Q: The target is large ribosomal subunit protein bL9 from Candidatus Falkowbacteria.

Target sequence: MVSNQYMKVVILKNDSKLGMVGDIKNVSDGYAINFLFPQKLAAAATPVNIAIAAKLNKERAEKKGKPAAMAHSLSQKLAGQILNFKEKADQSGTFFASVTKERIASELKKKGIVVKSKKIKLSSPIKQAGSFDVPVAVSSGQVITIKVVAVND

Starting minibinder: SEADRAIFMDALTIFILLLAPIFRRNDIDDDELDKVIDKAIALDSLDEIEELAEEVLEEFPDLDDEDKEELRRFIRGVRRLARRVRRRRRRR

A model of the two together, with the target as the first chain:
């Protein structure tokens, strides 16, 4: 039977027509060889590529509903949050223990708000007294700003 | 050669398929992944793949330690592969 004019490919670039990175698609041989492979939009579905793609697709399926629901709840909990830090400082006003994003995450956790420290957009640790607006990423493209108030103890 | 191009395409494919789950586990937007993939598909050599992978480590310093190490292992593997390809091309 000469009917196998299709092959499986793994998508390498998100595209509205082709799908997402890691998707396995059955496409015509000519389309793959003359269009997809030369432009590096897909690769042949080797056992290694299939295994990696399967892991990616499983991770997508497990988190599809959770990130959206978590982001909504997290936004509500973060809105209007004010975190207070009392820190001892040296003679120049520099805190002995700086306020890091890890410490901010820990204080949020004490309030029942679980946020990974990498989602807290603090470019450098807070080492002096002040009021700081700290962005927190809660979903793709959504940021809630919290206030961090650090005072000299 | 075709053998060298196949080696390059395999490395590029593994890089992209490694990178996508790393970005997702670290909650990095698909837009950021698309930008890196656009750079990746424009590459023509194993050395360029290595450079882009190192750039990812620099641009995303907050990646989980396990994910950083996975990417570093990939970088070491590509570096060794690139040296092997260069030695095979070189004639005495």
């Amino acid at each position: 039977m000469v009917s196998n004019q299709y092959m499986k490919v793994v998508i390498l670039k998100n595209d509205s027509k082709l799908g997402m990175v890691g998707d396995i698609k059955n496409v015509s041989d000519g389309y793959a060889i003359n269009f997809l492979f030369p432009q590096k939009l897909a690769a042949a579905a080797t056992p290694v590529n299939i295994a990696i793609a399967a892991k990616l697709n499983k991770e997508r399926a497990e988190k599809k509903g959770k990130p959206a629901a978590m982001a909504h709840s997290l936004s509500q909990k973060l809105a209007g949050q004010i975190l207070n830090f009392k820190e001892k400082a040296d003679q120049s006003g520099t805190f002995f223990a700086s306020v890091t994003k890890e410490r901010i995450a820990s204080e949020l956790k004490k309030k029942g708000i679980v946020v990974k420290s990498k989602k807290i957009k603090l470019s450098s640790p807070i080492k002096q007294a002040g009021s700081f607006d700290v962005p927190v990423a809660v979903s793709s493209g959504q940021v809630i700003t919290i206030k961090v108030v650090a005072v000299n103890d | 050669s075709e053998a060298d191009r196949a080696i390059f395409m395999d490395a590029l494919t593994i890089f992209i398929l490694l990178l996508a789950p790393i970005f997702r586990r670290n909650d990095i937007d698909d837009d950021e992944l698309d930008k890196v993939i656009d750079k990746a598909i424009a590459l023509d050599s194993l050395d360029e793949i290595e450079e882009l992978a190192e750039e990812v480590l620099e641009e995303f310093p907050d990646l989980d330690d396990e994910d950083k190490e996975e990417l570093r292992r990939f970088i070491r593997g590509v570096r060794r592969l690139a040296r092997r390809v260069r030695r095979r091309r070189r004639r005495r």

A: All structures and outcomes here come from computational prediction, so real binding may differ.

Q: The first candidate is D34Y/D62Q. The binder's D34, in helix 2, grazes target K13 and N14, while its loop residue D62 forms a salt bridge with target K101. What happens?

A: Predicted affinity falls, and the starting design remains the parent sequence. The candidate has no reliable pose. Losing negative charge near target lysines could matter, but the two mutations cannot be judged separately.

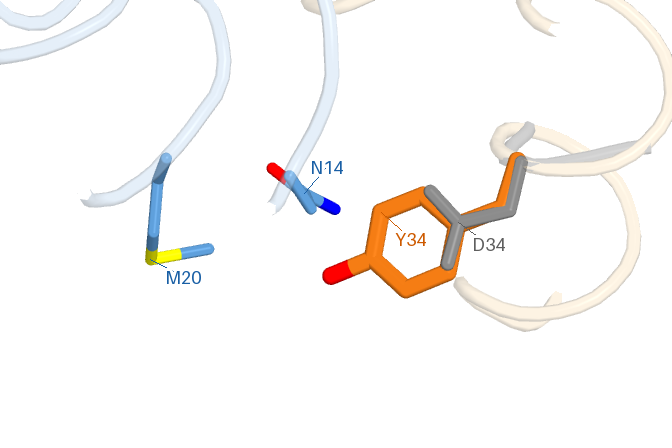
D34Y is overlaid on the parent's pose near target N14 and M20, with the old side chain gray, the new one orange and target residues blue. Only one of the repeated predictions is pictured each time, with dashes for its possible hydrogen bonds; some don't hold up in repeat predictions, and the text doesn't count them.

Q: What about T13E? The binder's T13, in helix 1, rests against target A43.

A: The modelled interaction gets much weaker, so the mutation is dropped. No convincing pose emerges. A longer, charged side chain probably fits poorly against this nonpolar spot, where it would have to shed water.

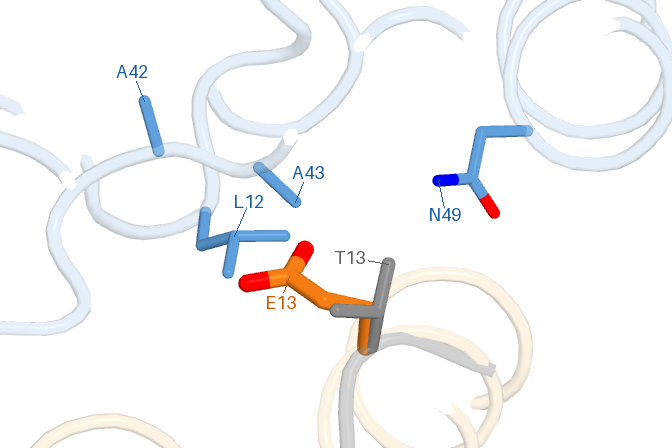
T13E is overlaid on the parent's pose beside target L12, A42, A43 and N49.

Q: The binder's loop residue D27 forms salt bridges with target K116 and K119, and also packs against K119 and makes a backbone hydrogen bond to it. How does D27F fare?

A: Predicted affinity is about the same, and the parent sequence stays. The pose shifts, F27 lies against target S139, and binder L12 loses its packing on target K40. Either the new packing compensates, or those salt bridges contribute little.

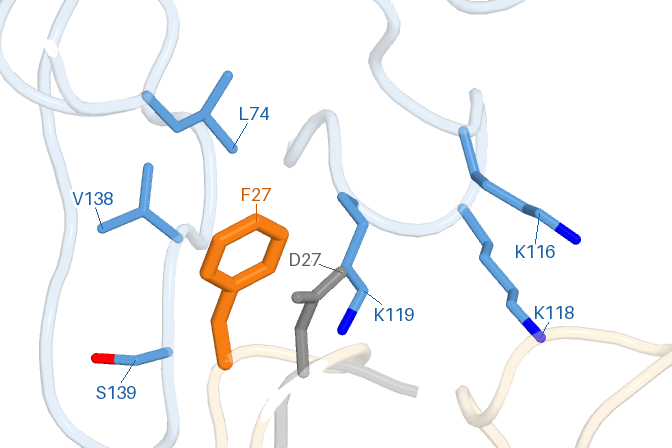
D27F is shown with target L74, K116, K118, K119, V138 and S139.

Q: Next is F8A/D62E. Binder F8, in helix 1, only brushes target K40, and binder D62 has its salt bridge to target K101.

A: The modelled interaction hardly changes, and neither mutation is kept. A8 has no persistent contact, and E62 just skims target K118. Neither the ring nor that particular salt bridge seems essential.

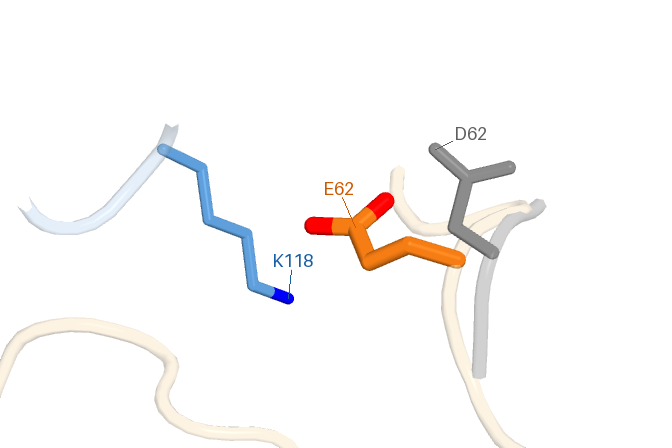
D62E is shown near target K118, with the old binder overlaid on the new pose.

Q: And D30S, where the binder's helix 2 aspartate lightly touches target N14?

A: Predicted binding holds level, leaving the parent sequence in place. S30 makes no lasting contact, which suggests that the aspartate's glancing one adds little.

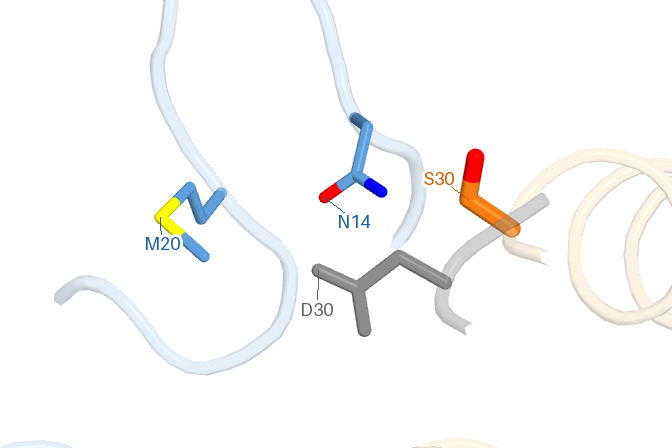
D30S is shown near target N14 and M20.

Q: What does D34I do by itself, replacing the binder aspartate that grazes target K13 and N14?

A: This candidate is predicted to bind far more weakly and is set aside. Its pose is uncertain. Isoleucine branches close to the backbone and may sit awkwardly at this polar edge, though the aspartate's faint contacts do not explain so large a drop.

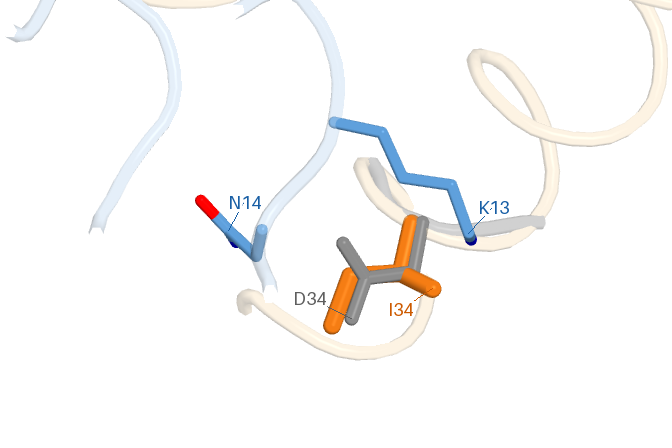
D34I is overlaid on the parent's pose beside target K13 and N14.

Q: The binder's I41, in helix 2, packs against target K40 and makes a backbone hydrogen bond to it. What comes of I41R?

A: Predicted affinity rises, and this candidate becomes the parent sequence. R41 keeps both interactions, adds packing on target K13, and hydrogen-bonds to the backbone of target Q39 and K40. Arginine's long stem can lie along lysine side chains while its tip donates hydrogen bonds to backbone carbonyls. That apparently outweighs the nearby positive charge of K13.

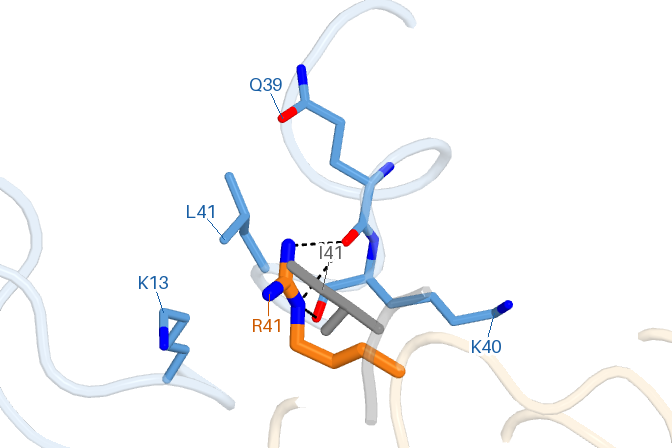
I41R is shown with target K13, Q39, K40 and L41.

Q: Binder R5, in helix 1, sits close to the like charge of target K40. Does R5E change anything?

A: There is no real change in predicted affinity, so R5 stays. E5 finds no steady partner. Binder R25 gains a backbone hydrogen bond to target K116, but binder L43 and D44 lose their backbone hydrogen bond and salt bridge, respectively, to target K40. Those losses may cancel any relief from repulsion.

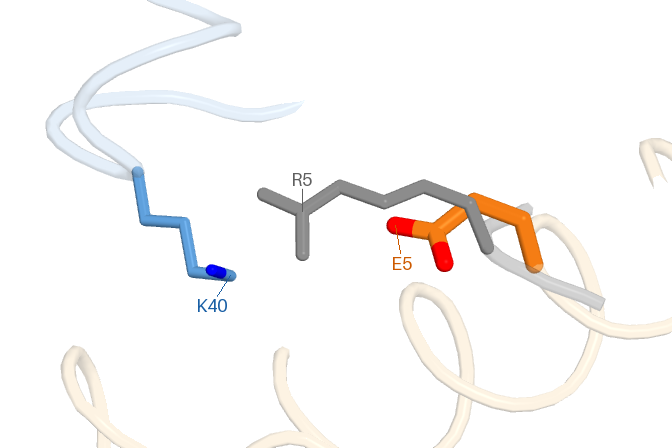
R5E is shown near target K40.

Q: How about R92Q, at the binder's C-terminus, where the arginine has no stable contact with the target?

A: The candidate is predicted to bind about as well as the parent sequence and is not adopted. Q92 also stays clear of the target, presumably too remote to matter.

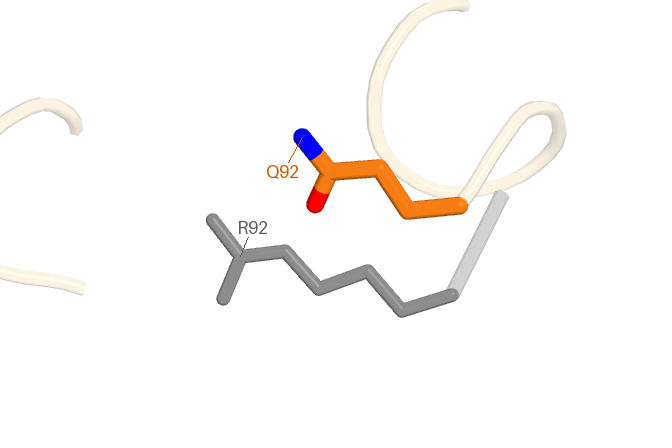
R92Q is shown with no target residue close enough to draw.

Q: Binder D38, in helix 2, forms a salt bridge with target K13. What follows from D38P?

A: Predicted affinity falls sharply, and D38 is retained. The variant cannot be placed with confidence. Proline removes the charge and lacks the backbone NH that a helix relies on, so it may both break the salt bridge and distort the helix carrying binder R41.

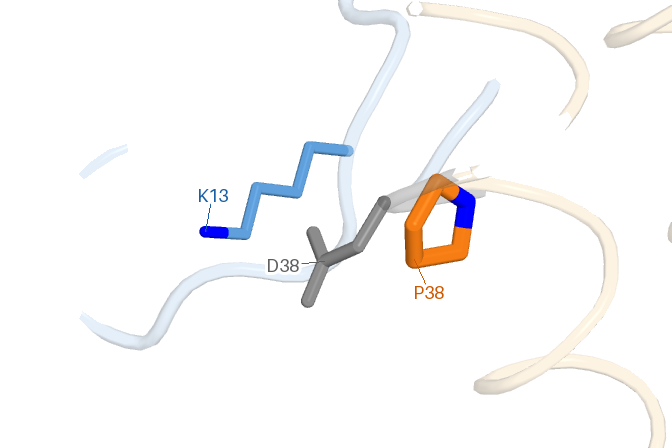
D38P is shown near target K13.

Q: Then there is R41Y. The binder's arginine packs on target K13 and K40 and hydrogen-bonds to the backbone of target Q39 and K40.

A: The modelled interaction becomes far weaker, with no dependable pose, so the arginine stays. Tyrosine probably cannot reproduce its hydrogen bonds. Since isoleucine also lacks them yet is accommodated, the bulky, rigid ring may be a further problem.

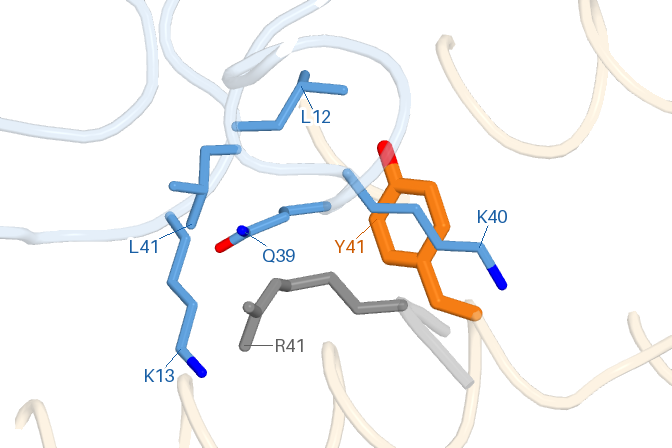
R41Y is shown with target L12, K13, Q39, K40 and L41.

Q: What about L17M/D30K? The binder's L17, in helix 1, packs against target V10 and I52, and its D30 skims target N14.

A: The pair is predicted to bind much more weakly and is discarded. No trustworthy pose is found. Flexible methionine might fill the hydrophobic patch less well, or lysine might be unwelcome facing a lysine-rich target. The earlier neutral D30S does not settle which.

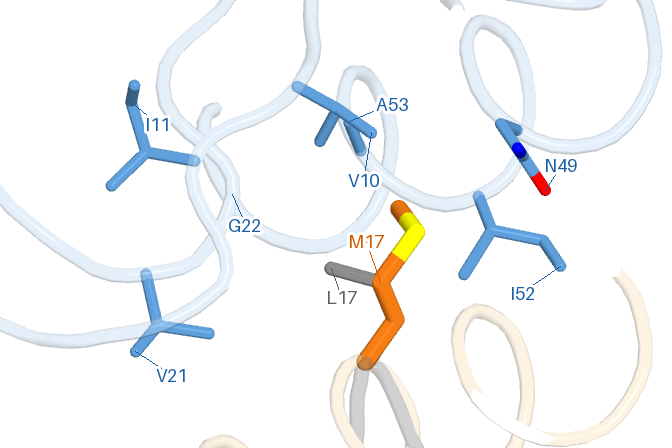
L17M is overlaid on the parent's pose among target V10, I11, V21, G22, N49, I52 and A53.

Q: Binder P21 lies in helix 1 against target L56. How does P21R turn out?

A: The modelled interaction gets much stronger, making this the new parent sequence. R21 packs on target K55 and L56 and forms a salt bridge with target E59, while binder I14 gains packing on target V48. Arginine seems to suit this target helix, with its stem covering the leucine and its tip reaching the glutamate. Removing proline may also let helix 1 settle more closely.

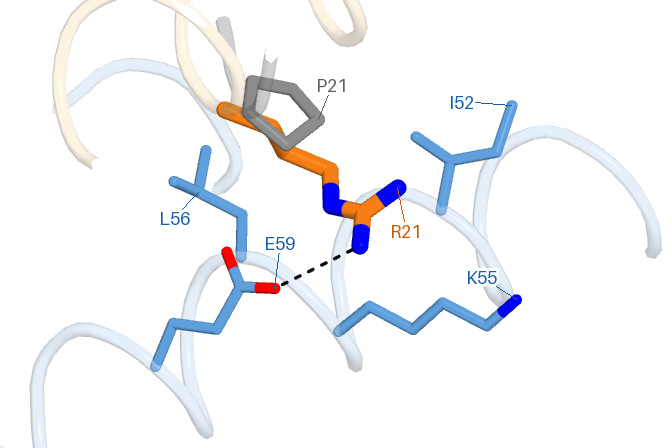
P21R is shown with target I52, K55, L56 and E59.

Q: The next candidate is I16L/D34Y. Binder I16, in helix 1, rests on target L12, and binder D34 now brushes only target N14.

A: Predicted affinity drops steeply, and the parent sequence is unchanged. L16 still meets target L12, and Y34 packs against and hydrogen-bonds to target N14, while binder A20 loses contact with target V21. These contacts do not readily explain the loss. Both candidates with D34Y fare worse, but neither tests it alone.

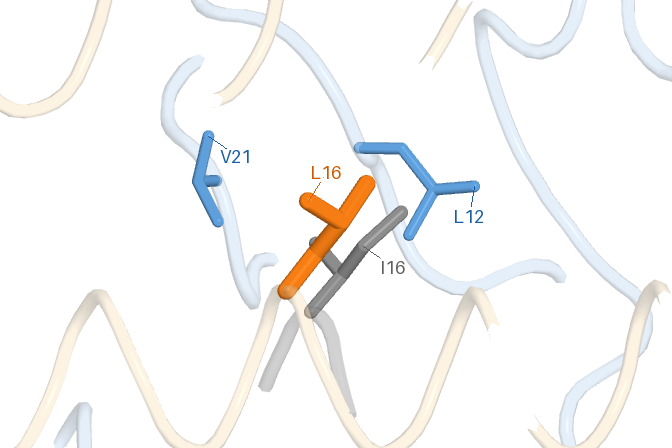
I16L is shown with target L12 and V21.

Q: And M9F/D62Q? Binder M9, in helix 1, packs on target K40, while binder D62 has no steady contact in this parent sequence.

A: Predicted binding is essentially unchanged, and neither mutation is carried forward. F9 spreads across target F37, K40 and A43, and Q62 stays free. Binder L17 gains packing on target L12 and binder D29 a salt bridge with target K118, but binder T13 loses contact with target N49. There appears to be room for a ring, without a net benefit.

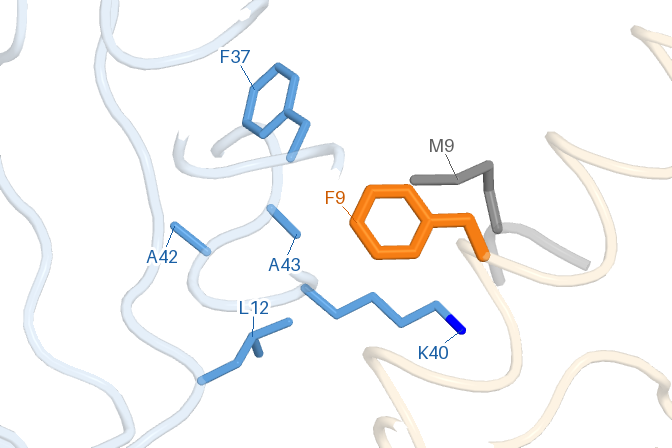
M9F is shown with target L12, F37, K40, A42 and A43.

Q: What happens with T13A/D34F? Binder T13 now packs against target L12, A43 and N49, and binder D34 grazes target N14.

A: The candidate is predicted to bind more tightly, and both mutations enter the parent sequence. A13 touches only target L12, and F34 packs on target N14. Binder D10 gains a hydrogen bond to target T46, and binder L17 reaches target A53. Meanwhile, binder A20 and I37 lose their packing on target V21 and K13, respectively.

A smaller residue at binder position 13 may let helix 1 seat better, consistent with the poor result for glutamate. The flat ring may also cover target N14 better than isoleucine could. Neither mutation is tested alone, so the credit cannot be divided.

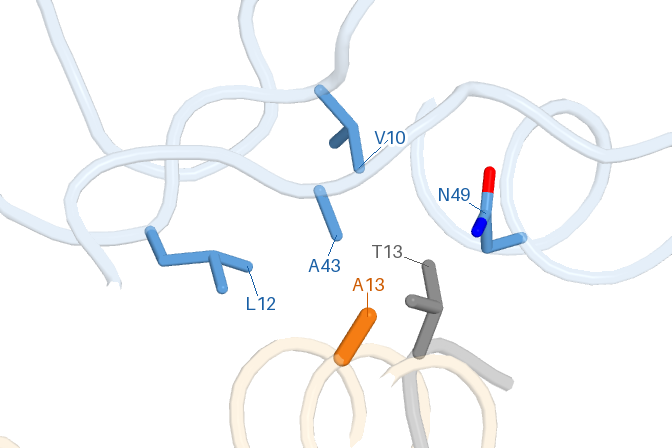
T13A is shown with target V10, L12, A43 and N49.

Q: Binder D64 sits in a loop and lightly touches target K118. What does D64I do?

A: Predicted affinity stays about level, so D64 is kept. I64 has no persistent contact, and binder R5 comes near the like charge of target K40. This loop appears to contribute little.

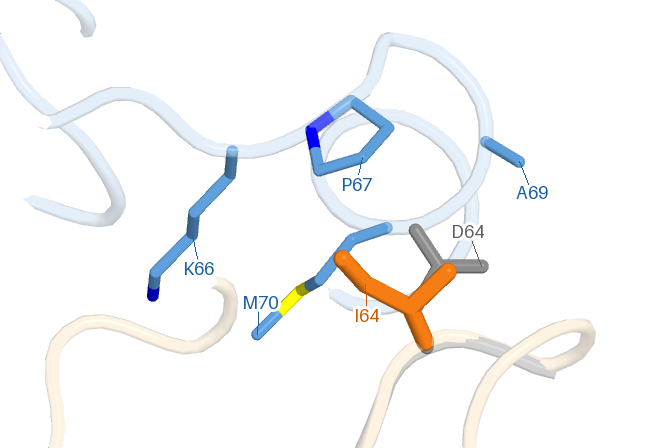
D64I is shown near target K66, P67, A69 and M70, with the old binder overlaid on the new pose.

Q: Which design is best overall?

A: The one carrying T13A/P21R/D34F/I41R. It is predicted to bind far more tightly than the starting design, and its interface is modelled with confidence.

Final sequence: SEADRAIFMDALAIFILLLARIFRRNDIDDDELFKVIDKARALDSLDEIEELAEEVLEEFPDLDDEDKEELRRFIRGVRRLARRVRRRRRRR

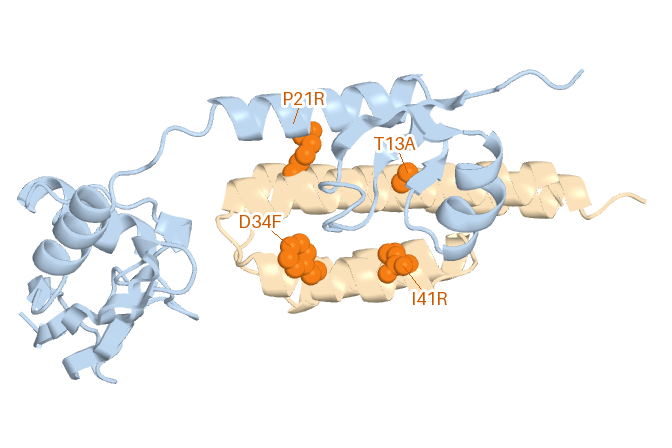
The final complex is shown with the target pale blue, the binder pale orange and the side chains that differ from the start as orange spheres.

Q: What does this target want from a binder?

A: The predictions favor a nonpolar face on binder helix 1, bordered by polar contacts. Binder A13 and I16 meet target L12, while binder I14, L17 and A20 cover a patch formed by target V10, V48, I52, A53 and L56. A small, uncharged residue looks best at position 13. Isoleucine at 16 and leucine at 17 are the cautious choices, although their replacements appear only in paired mutations.

The clearest predicted gains come from arginines that both pack and make polar bonds. Binder R21 spans target L56 and E59, and binder R41 lies along target K13 and K40 while bonding to the backbone of Q39 and K40. Around them, the model pairs binder R25 with target E59, binder D38 with target K13, and binder D44 with target K40. Phenylalanine at binder position 34 fits against target N14, at least alongside T13A.

On the binder, the predictions argue against glutamate at 13, proline at 21 or 38, isoleucine at 34 and tyrosine at 41, and cast doubt on tyrosine at 34. They offer little reward for the changes tried at 5, 8, 9, 27, 62, 64 and 92, and favor attention to the nonpolar face and the arginines flanking it.